Student: The target is a DUF4262 domain-containing protein from Arenimonas: MALNADQERVLADIRKYGCHVIQVLAEGDLPPYAYSIGISRTSDSPDVCVFGLPADKSHRLLHHYNKRVREGERFESGQVLQGFIKGMDCVLRPVHESQLREHFGWNLWLHDGRPFPMLQLVYPTNEGIWPWSEMASDWLRRWQPLLEQPAYTD
The starting design is a 70-residue minibinder: MPLRVIIVRDGDRFRIEVSFSYEELEENSERLKELKKLVKRKGSLTAEEFIELLRERGFDVEEIEASRFR

This is the structural model for those sequences.
């Protein structure tokens, strides 16, 4: 079956850089997010996503993760990271399998609809408040949704 | 590769994805800002009307069905 032009571009980017990055734009109350495609293939490491950042920062951040795993670094869920966002630590959290279909369609395509490992890079506010904190505002929880929680609809 | 806008349909809803190579990040900065402003107008438009708006503004736009991701 022939690939369309967009699929060919994604594959070419994966081949050239080790990954491709998709930016999903904010809509109403839905936050923006970005995710990588192909790191699982090129570096045998989970792909990564980040919520709530401007597109240019997200793009740089995910390619930074890609660069470090290509250089041999390996990251695990729960690991505290330095050097990703200036002046603050970040944490990688697992993405629940039930979240994959809704958020990461290009990875579903690459993996023939099968589940794939994904990590979410989570970061605190300038005041040091994390989205899982009891101090987190409703806006913060909406802007950085924690995908380690299952996606359920009643 | 140039900035590509992908409209992903899922029934009556659609979302907006942006695709470009890392080496093109700087040159796409102003286009990304423009796109963000146009997205604020999305809620009053059908997918067809929004695609037309983007193309009138010179964006390279493709539409796909979410089911294509399996």
């Amino acid at each position: 079956m022939a690939l369309n032009a967009d699929q060919e571009r994604v594959l070419a980017d994966i081949r050239k850089y080790g990954c491709h990055v998709i930016q999903v734009l904010a809509e109403g109350d839905l936050p923006p997010y970005a995710y990588s495609i192909g790191i699982s293939r090129t570096s045998d490491s989970p792909d990564v996503c980040v919520f709530g950042l401007p597109a240019d920062k997200s793009h740089r951040l995910l390619h930074h993760y890609n660069k470090r795993v290509r250089e041999g670094e390996r990251f695990e869920s729960g690991q505290v990271l330095q050097g990703f966002i200036k002046g603050m630590d970040c944490v990688l959290r697992p993405v629940h399998e039930s979240q994959l279909r809704e958020h990461f369609g290009w990875n579903l395509w690459l993996h023939d609809g099968r589940p794939f490992p994904m990590l979410q890079l989570v970061y605190p506010t300038n005041e040091g408040i994390w989205p899982w904190s009891e101090m987190a505002s409703d806006w913060l929880r909406r802007w950085q949704p924690l995908l380690e929680q299952p996606a359920y609809t009643d | 590769m140039p900035l590509r806008v992908i409209i992903v349909r899922d029934g009556d809803r659609f979302r907006i994805e942006v695709s470009f190579s890392y080496e093109e990040l700087e040159e796409n900065s102003e286009r990304l800002k423009e796109l963000k402003k146009l997205v604020k107008r999305k809620g009053s438009l059908t997918a067809e009307e929004f695609i037309e708006l983007l193309r009138e503004r010179g964006f390279d736009v493709e539409e796909i069905e979410a089911s294509r991701f399996r």
Where do they meet?

Tutor: The binder's second strand pairs with the target backbone at Q23 and L25. Its helix reaches target K16 and Y17 and the target helix running through A55 to H63. Its first and third strands approach target D6, and its tail lies against target G105 and W106. All the structures and outcomes here are predictions, untested by experiment.

Student: What happens with E to R at position 23 and L to P at position 25?

Tutor: The pair is predicted to be neutral, so the starting design remains the current lead. In the binder helix, E23 forms a salt bridge with target K16 and a hydrogen bond with Y17, while arginine finds no lasting partner. Proline still touches target D56, H59 and R60, as leucine does. Proline often strains helices, but no net cost shows here.

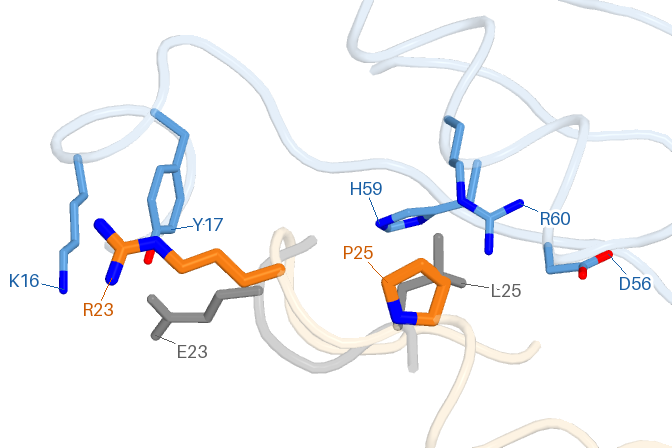
L to P at position 25 and E to R at position 23, with old side chains gray, new ones orange, and target K16, Y17, D56, H59 and R60 blue. Dashes in these pictures mark polar contacts in a single prediction; the discussion ignores those that don't recur across predictions.

Student: And L to T at position 25 with L to V at position 35?

Tutor: That scores about level with the current lead. Both helix side chains shrink: threonine loses target D56, H59 and R60, and valine only grazes target L25. New contacts elsewhere, including binder F69 with target W109, may compensate.

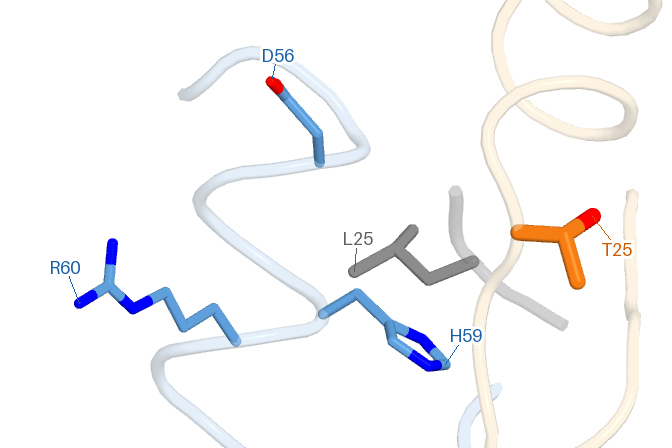
L to T at position 25, beside target D56, H59 and R60.

Student: What about V to Y at position 18 and F to Q at position 69?

Tutor: This variant is less likely to bind, by the model. Tyrosine keeps the strand's backbone bond to target Q23 and extends from target L25 to A55. In the tail, glutamine keeps target G105 but loses W106. Losing that aromatic contact may be the cost, or the bulky tyrosine may displace the binder helix, which loses contacts with target H59 and R60.

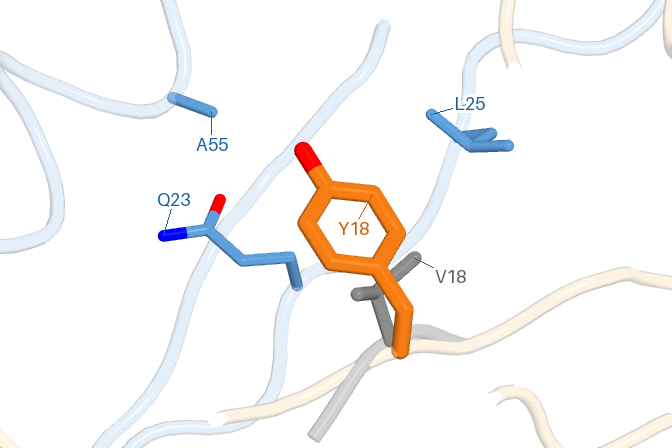
V to Y at position 18, with target Q23, L25 and A55.

Student: How about R to A at position 4 and E to K at position 23?

Tutor: Together they are expected to reduce affinity. Binder R4, on the first strand, loses its salt bridge to target D6, and position 23 loses target K16 and Y17. Since a positive residue at 23 is tolerated in the first step, the missing R4 is the likelier cause.

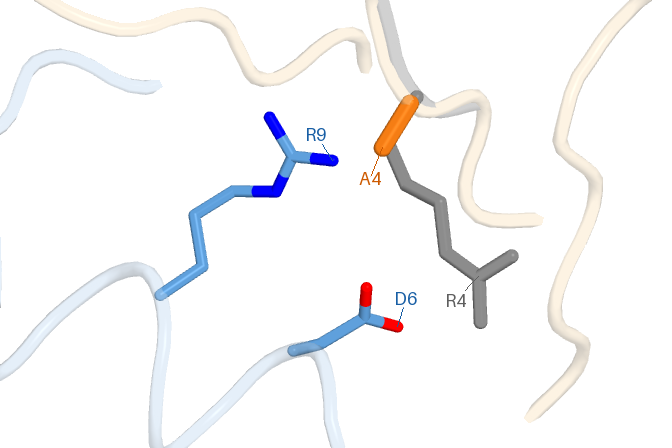
R to A at position 4, near target D6 and R9.

Student: Then I to V at position 16 and K to A at position 42?

Tutor: The predicted effect is neutral. Valine preserves both the strand's backbone bond and its nonpolar contact with target L25. Alanine removes a loop salt bridge to target E27, which seems dispensable, as charge pairs exposed to water often are.

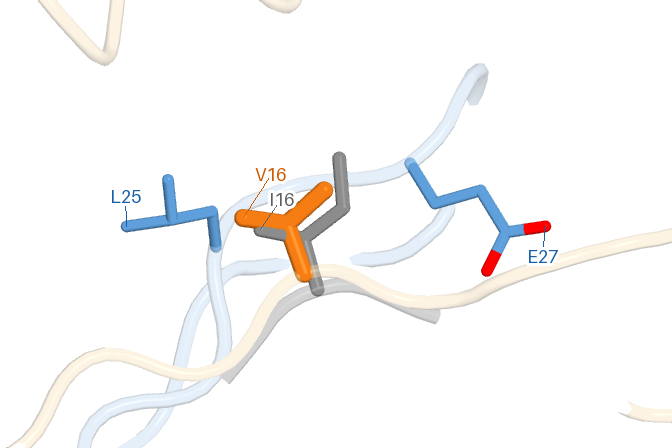
I to V at position 16, alongside target L25 and E27.

Student: What do E to S at position 62 and R to A at position 68 do?

Tutor: They are predicted to be beneficial, and both enter the current lead. On the third strand, binder E62 puts a negative charge beside target D6; serine replaces that repulsion with a hydrogen bond. Position 68 only brushes the target, at N4 before and W109 after. Binder I64 and F69 also gain contacts with target W106 and W109, respectively. Charge relief is a plausible explanation, though neither mutation is tried alone.

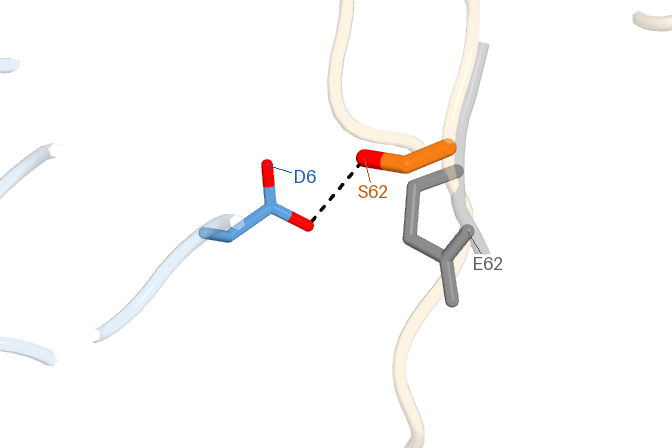
E to S at position 62, next to target D6.

Student: From there, Y to H at position 22 and L to V at position 35?

Tutor: Expected affinity is about unchanged. Histidine rests against target H63 as tyrosine does, and valine this time maintains the contact with target L25. Smaller side chains apparently suffice at these helix positions, but neither is carried forward.

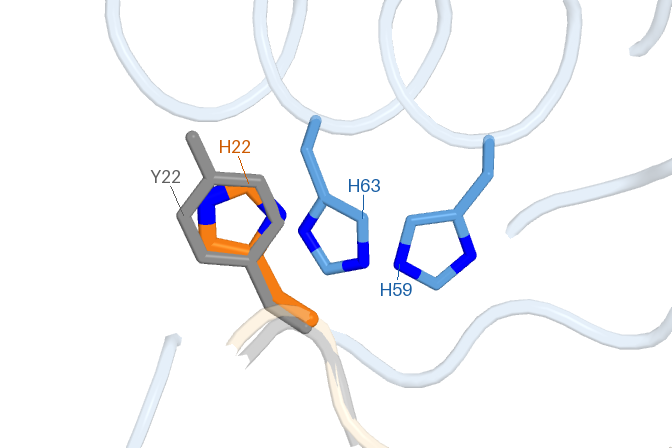
Y to H at position 22, with target H59 and H63.

Student: And I to V at position 6 with F to L at position 69?

Tutor: That step scores below the current lead. Leucine still meets target G105 and W106, but loses phenylalanine's packing and backbone hydrogen bond with target W109. Valine, on the first strand, hardly reaches target D6, which isoleucine touches. The tail may need the broad ring to sit properly, although either mutation could contribute.

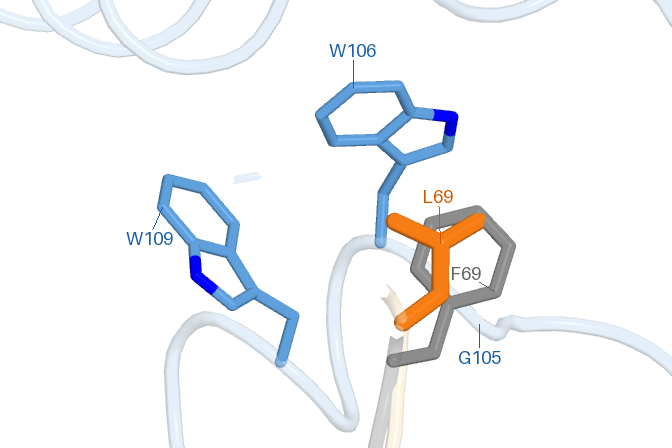
F to L at position 69, among target G105, W106 and W109.

Student: What of M to S at position 1 and E to D at position 23?

Tutor: By the model, binding is about as likely as before. The binder's first residue lets go of target R9 and D13. The shorter aspartate keeps the hydrogen bond to target Y17 but loses the salt bridge to K16. Neither loss looks critical.

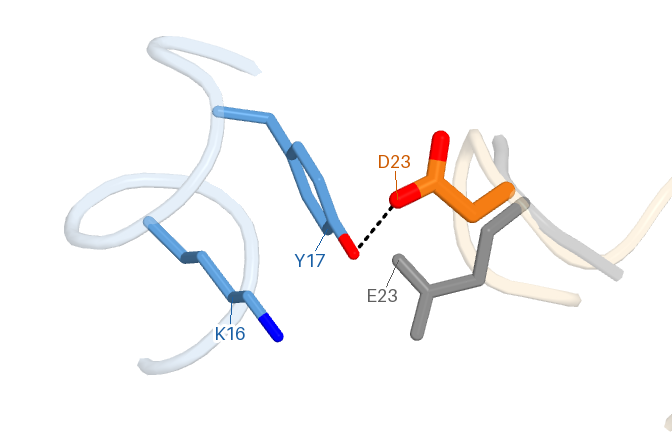
E to D at position 23, near target K16 and Y17.

Student: How do F to V at position 20 and Y to P at position 22 fare?

Tutor: They score on a par with the current lead. Valine, in the loop before the helix, retains target H59 and adds backbone hydrogen bonds to target H20 and V21. Proline trades target H63 for Y17, C19 and a backbone bond to H59. Meanwhile the binder's first two residues lose target R9 and D13, so gains and losses may cancel.

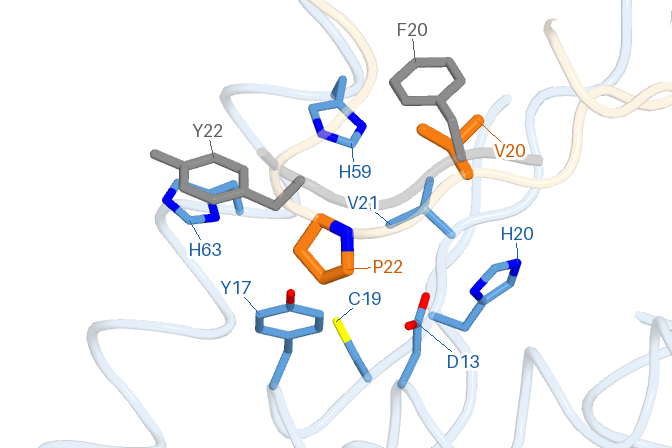
F to V at position 20 and Y to P at position 22, with target Y17, C19, H20, V21, H59 and H63.

Student: Next, R to T at position 15 and F to Y at position 69?

Tutor: The combination is predicted to be deleterious. Strand position 15 is at the fringe of the interface either way. Tyrosine only skims target G105, L108 and W109, giving up phenylalanine's close packing and backbone bond. Its hydroxyl may be hard to accommodate in this nonpolar patch.

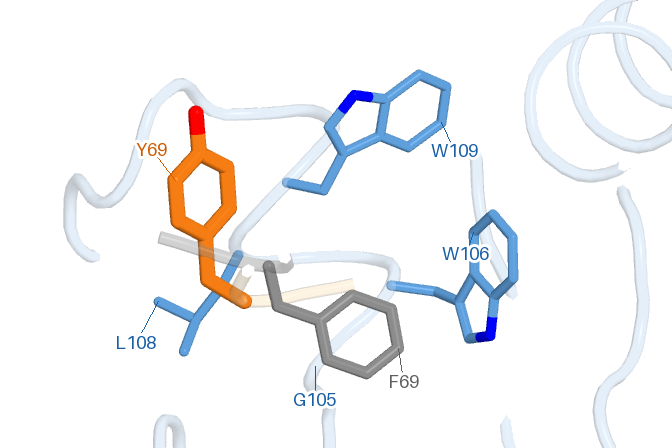
F to Y at position 69, beside target G105, W106, L108 and W109.

Student: What if R to T at position 15 comes with S to Q at position 19?

Tutor: That also scores below the current lead. Binder S19, on the second strand, hydrogen bonds to target R9 and H20. Glutamine keeps only H20, and nearby binder S21 loses target D13. A longer side chain may fit poorly here, but the threonine is shared with the previous step and could contribute to both results.

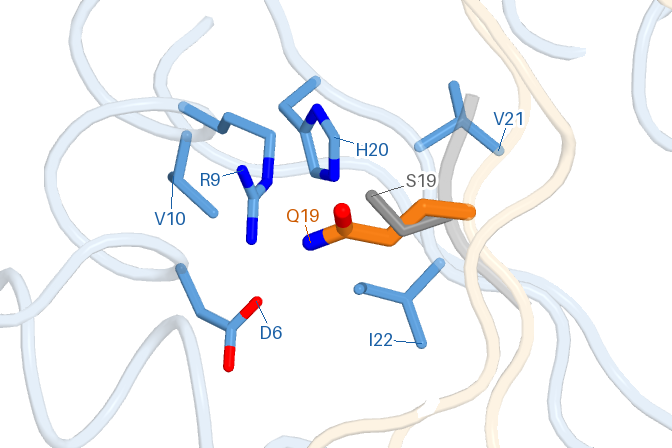
S to Q at position 19, with target residues including R9, H20 and I22.

Student: And S to R at position 21 with E to D at position 23?

Tutor: These mutations are expected to reduce affinity. In the binder loop, arginine gives up serine's hydrogen bond to target D13 and, although it bonds to target Y17, brings a positive charge near target K16. Aspartate loses K16 and scarcely reaches Y17. Because that aspartate is tolerated earlier, suspicion falls on the arginine.

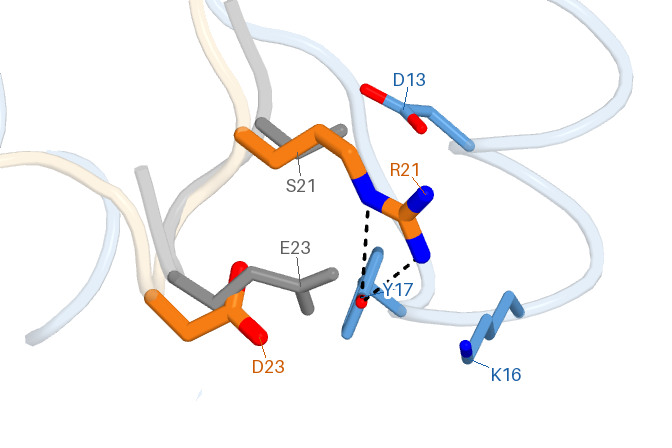
S to R at position 21 and E to D at position 23, near target D13, K16 and Y17.

Student: What about R to L at position 4 and E to D at position 17?

Tutor: The model makes this variant less likely to bind. Leucine avoids arginine's like-charge approach to target R9, but forfeits the salt bridge to D6. On the second strand, aspartate keeps target I22 and the hydrogen bond to W106 while losing V24. The result again suggests that binder R4 matters, though the shorter acid may share the cost.

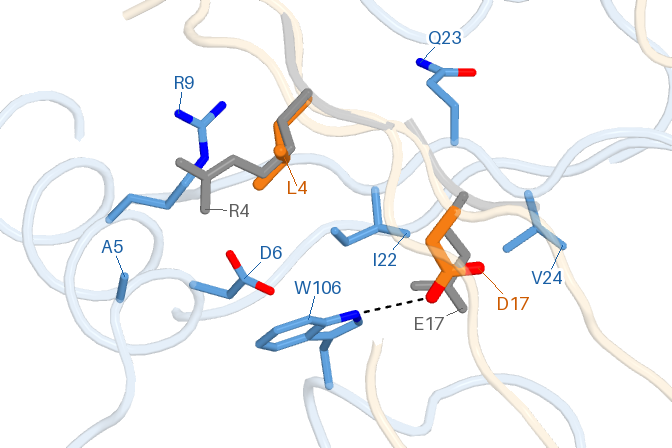
E to D at position 17 and R to L at position 4, with target D6, R9, I22, V24 and W106.

Student: Then E to D at position 23 with L to F at position 25?

Tutor: This step is predicted to be neutral. Aspartate holds the hydrogen bond to target Y17 without the K16 salt bridge. Phenylalanine keeps target D56 and H59 and exchanges R60 for A55. Binder position 25 seems permissive, having accepted proline, threonine and now an aromatic ring.

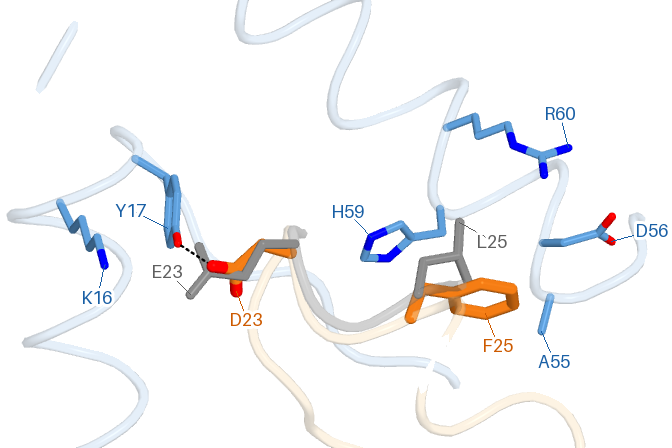
L to F at position 25 and E to D at position 23, beside target K16, Y17, A55, D56, H59 and R60.

Student: How about E to D at position 26 and I to W at position 64?

Tutor: It scores much like the current lead. The binder helix loses its salt bridge to target R60. On the third strand, tryptophan keeps target W106 and adds N4, D6 and Q7, with a hydrogen bond to D6. The changes may offset each other, or both may matter little.

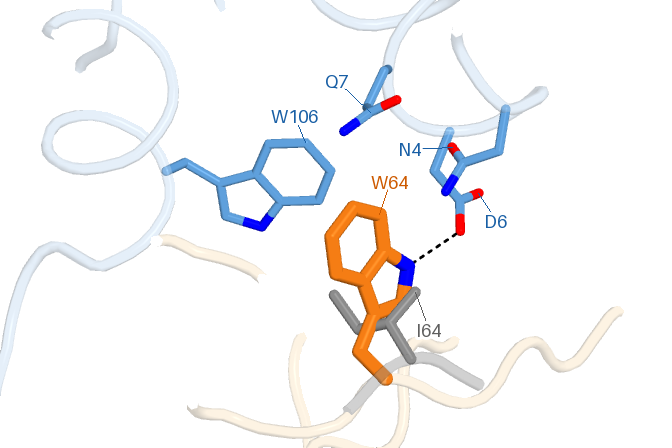
I to W at position 64, among target N4, D6, Q7 and W106.

Student: And V to A at position 18 with K to Q at position 36?

Tutor: The pair is expected to enhance affinity, and both join the current lead. Alanine keeps the backbone bond to target Q23 but no longer touches target L25. In the helix, where lysine has no stable partner, glutamine lies against target L25 and A26 and hydrogen bonds to the A26 backbone. Binder V39 also gains target L25 and E27. Perhaps the smaller alanine lets the helix settle onto this loop, but the two contributions cannot be separated.

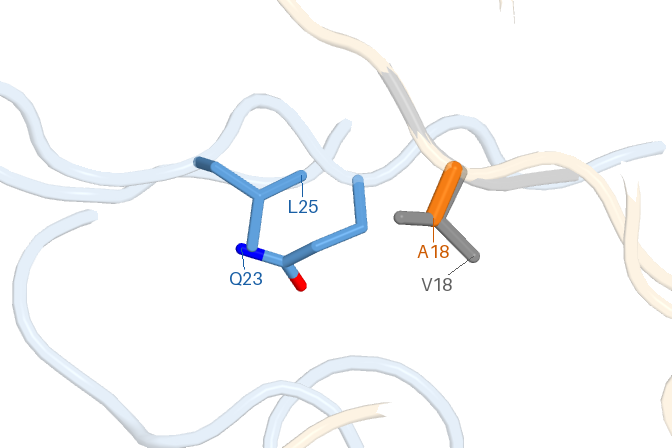
V to A at position 18, with target Q23 and L25.

Student: Which design is best overall?

Tutor: The one carrying E to S at position 62, R to A at position 68, V to A at position 18 and K to Q at position 36. It scores far above the start, with a confidently predicted interface.
Its sequence is: MPLRVIIVRDGDRFRIEASFSYEELEENSERLKELQKLVKRKGSLTAEEFIELLRERGFDVSEIEASAFR

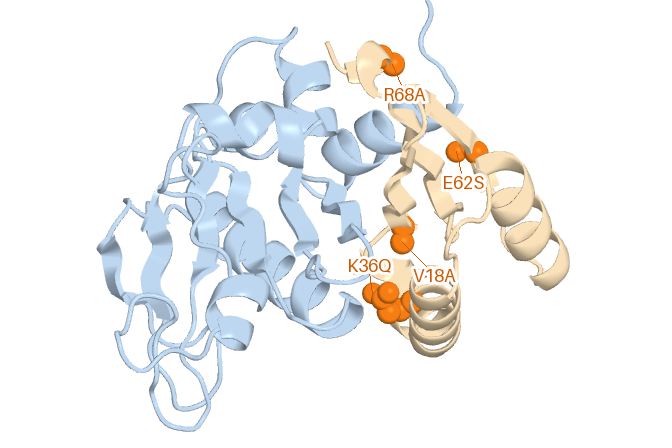
The final complex, with the target pale blue, the binder pale orange and side chains that differ from the start as orange spheres.

Student: So what does this target want from a binder?

Tutor: The predictions favor a strand paired through binder positions 16 and 18 with target L25 and Q23. They favor a small residue at 18 together with glutamine at 36 against the target loop. Near target D6, they prefer arginine at binder position 4 and a neutral hydrogen bond donor at 62. They also favor keeping binder E17, the serines at 19 and 21, and phenylalanine at 69 against target G105, W106 and W109. Binder positions 22, 23, 25 and 35 appear more forgiving.

Since the mutations come in pairs, these individual preferences are inferences. The predictions argue against an acid beside target D6, a positive charge at binder position 21, bulk at 18 or 19, and glutamine, leucine or even tyrosine in place of binder F69.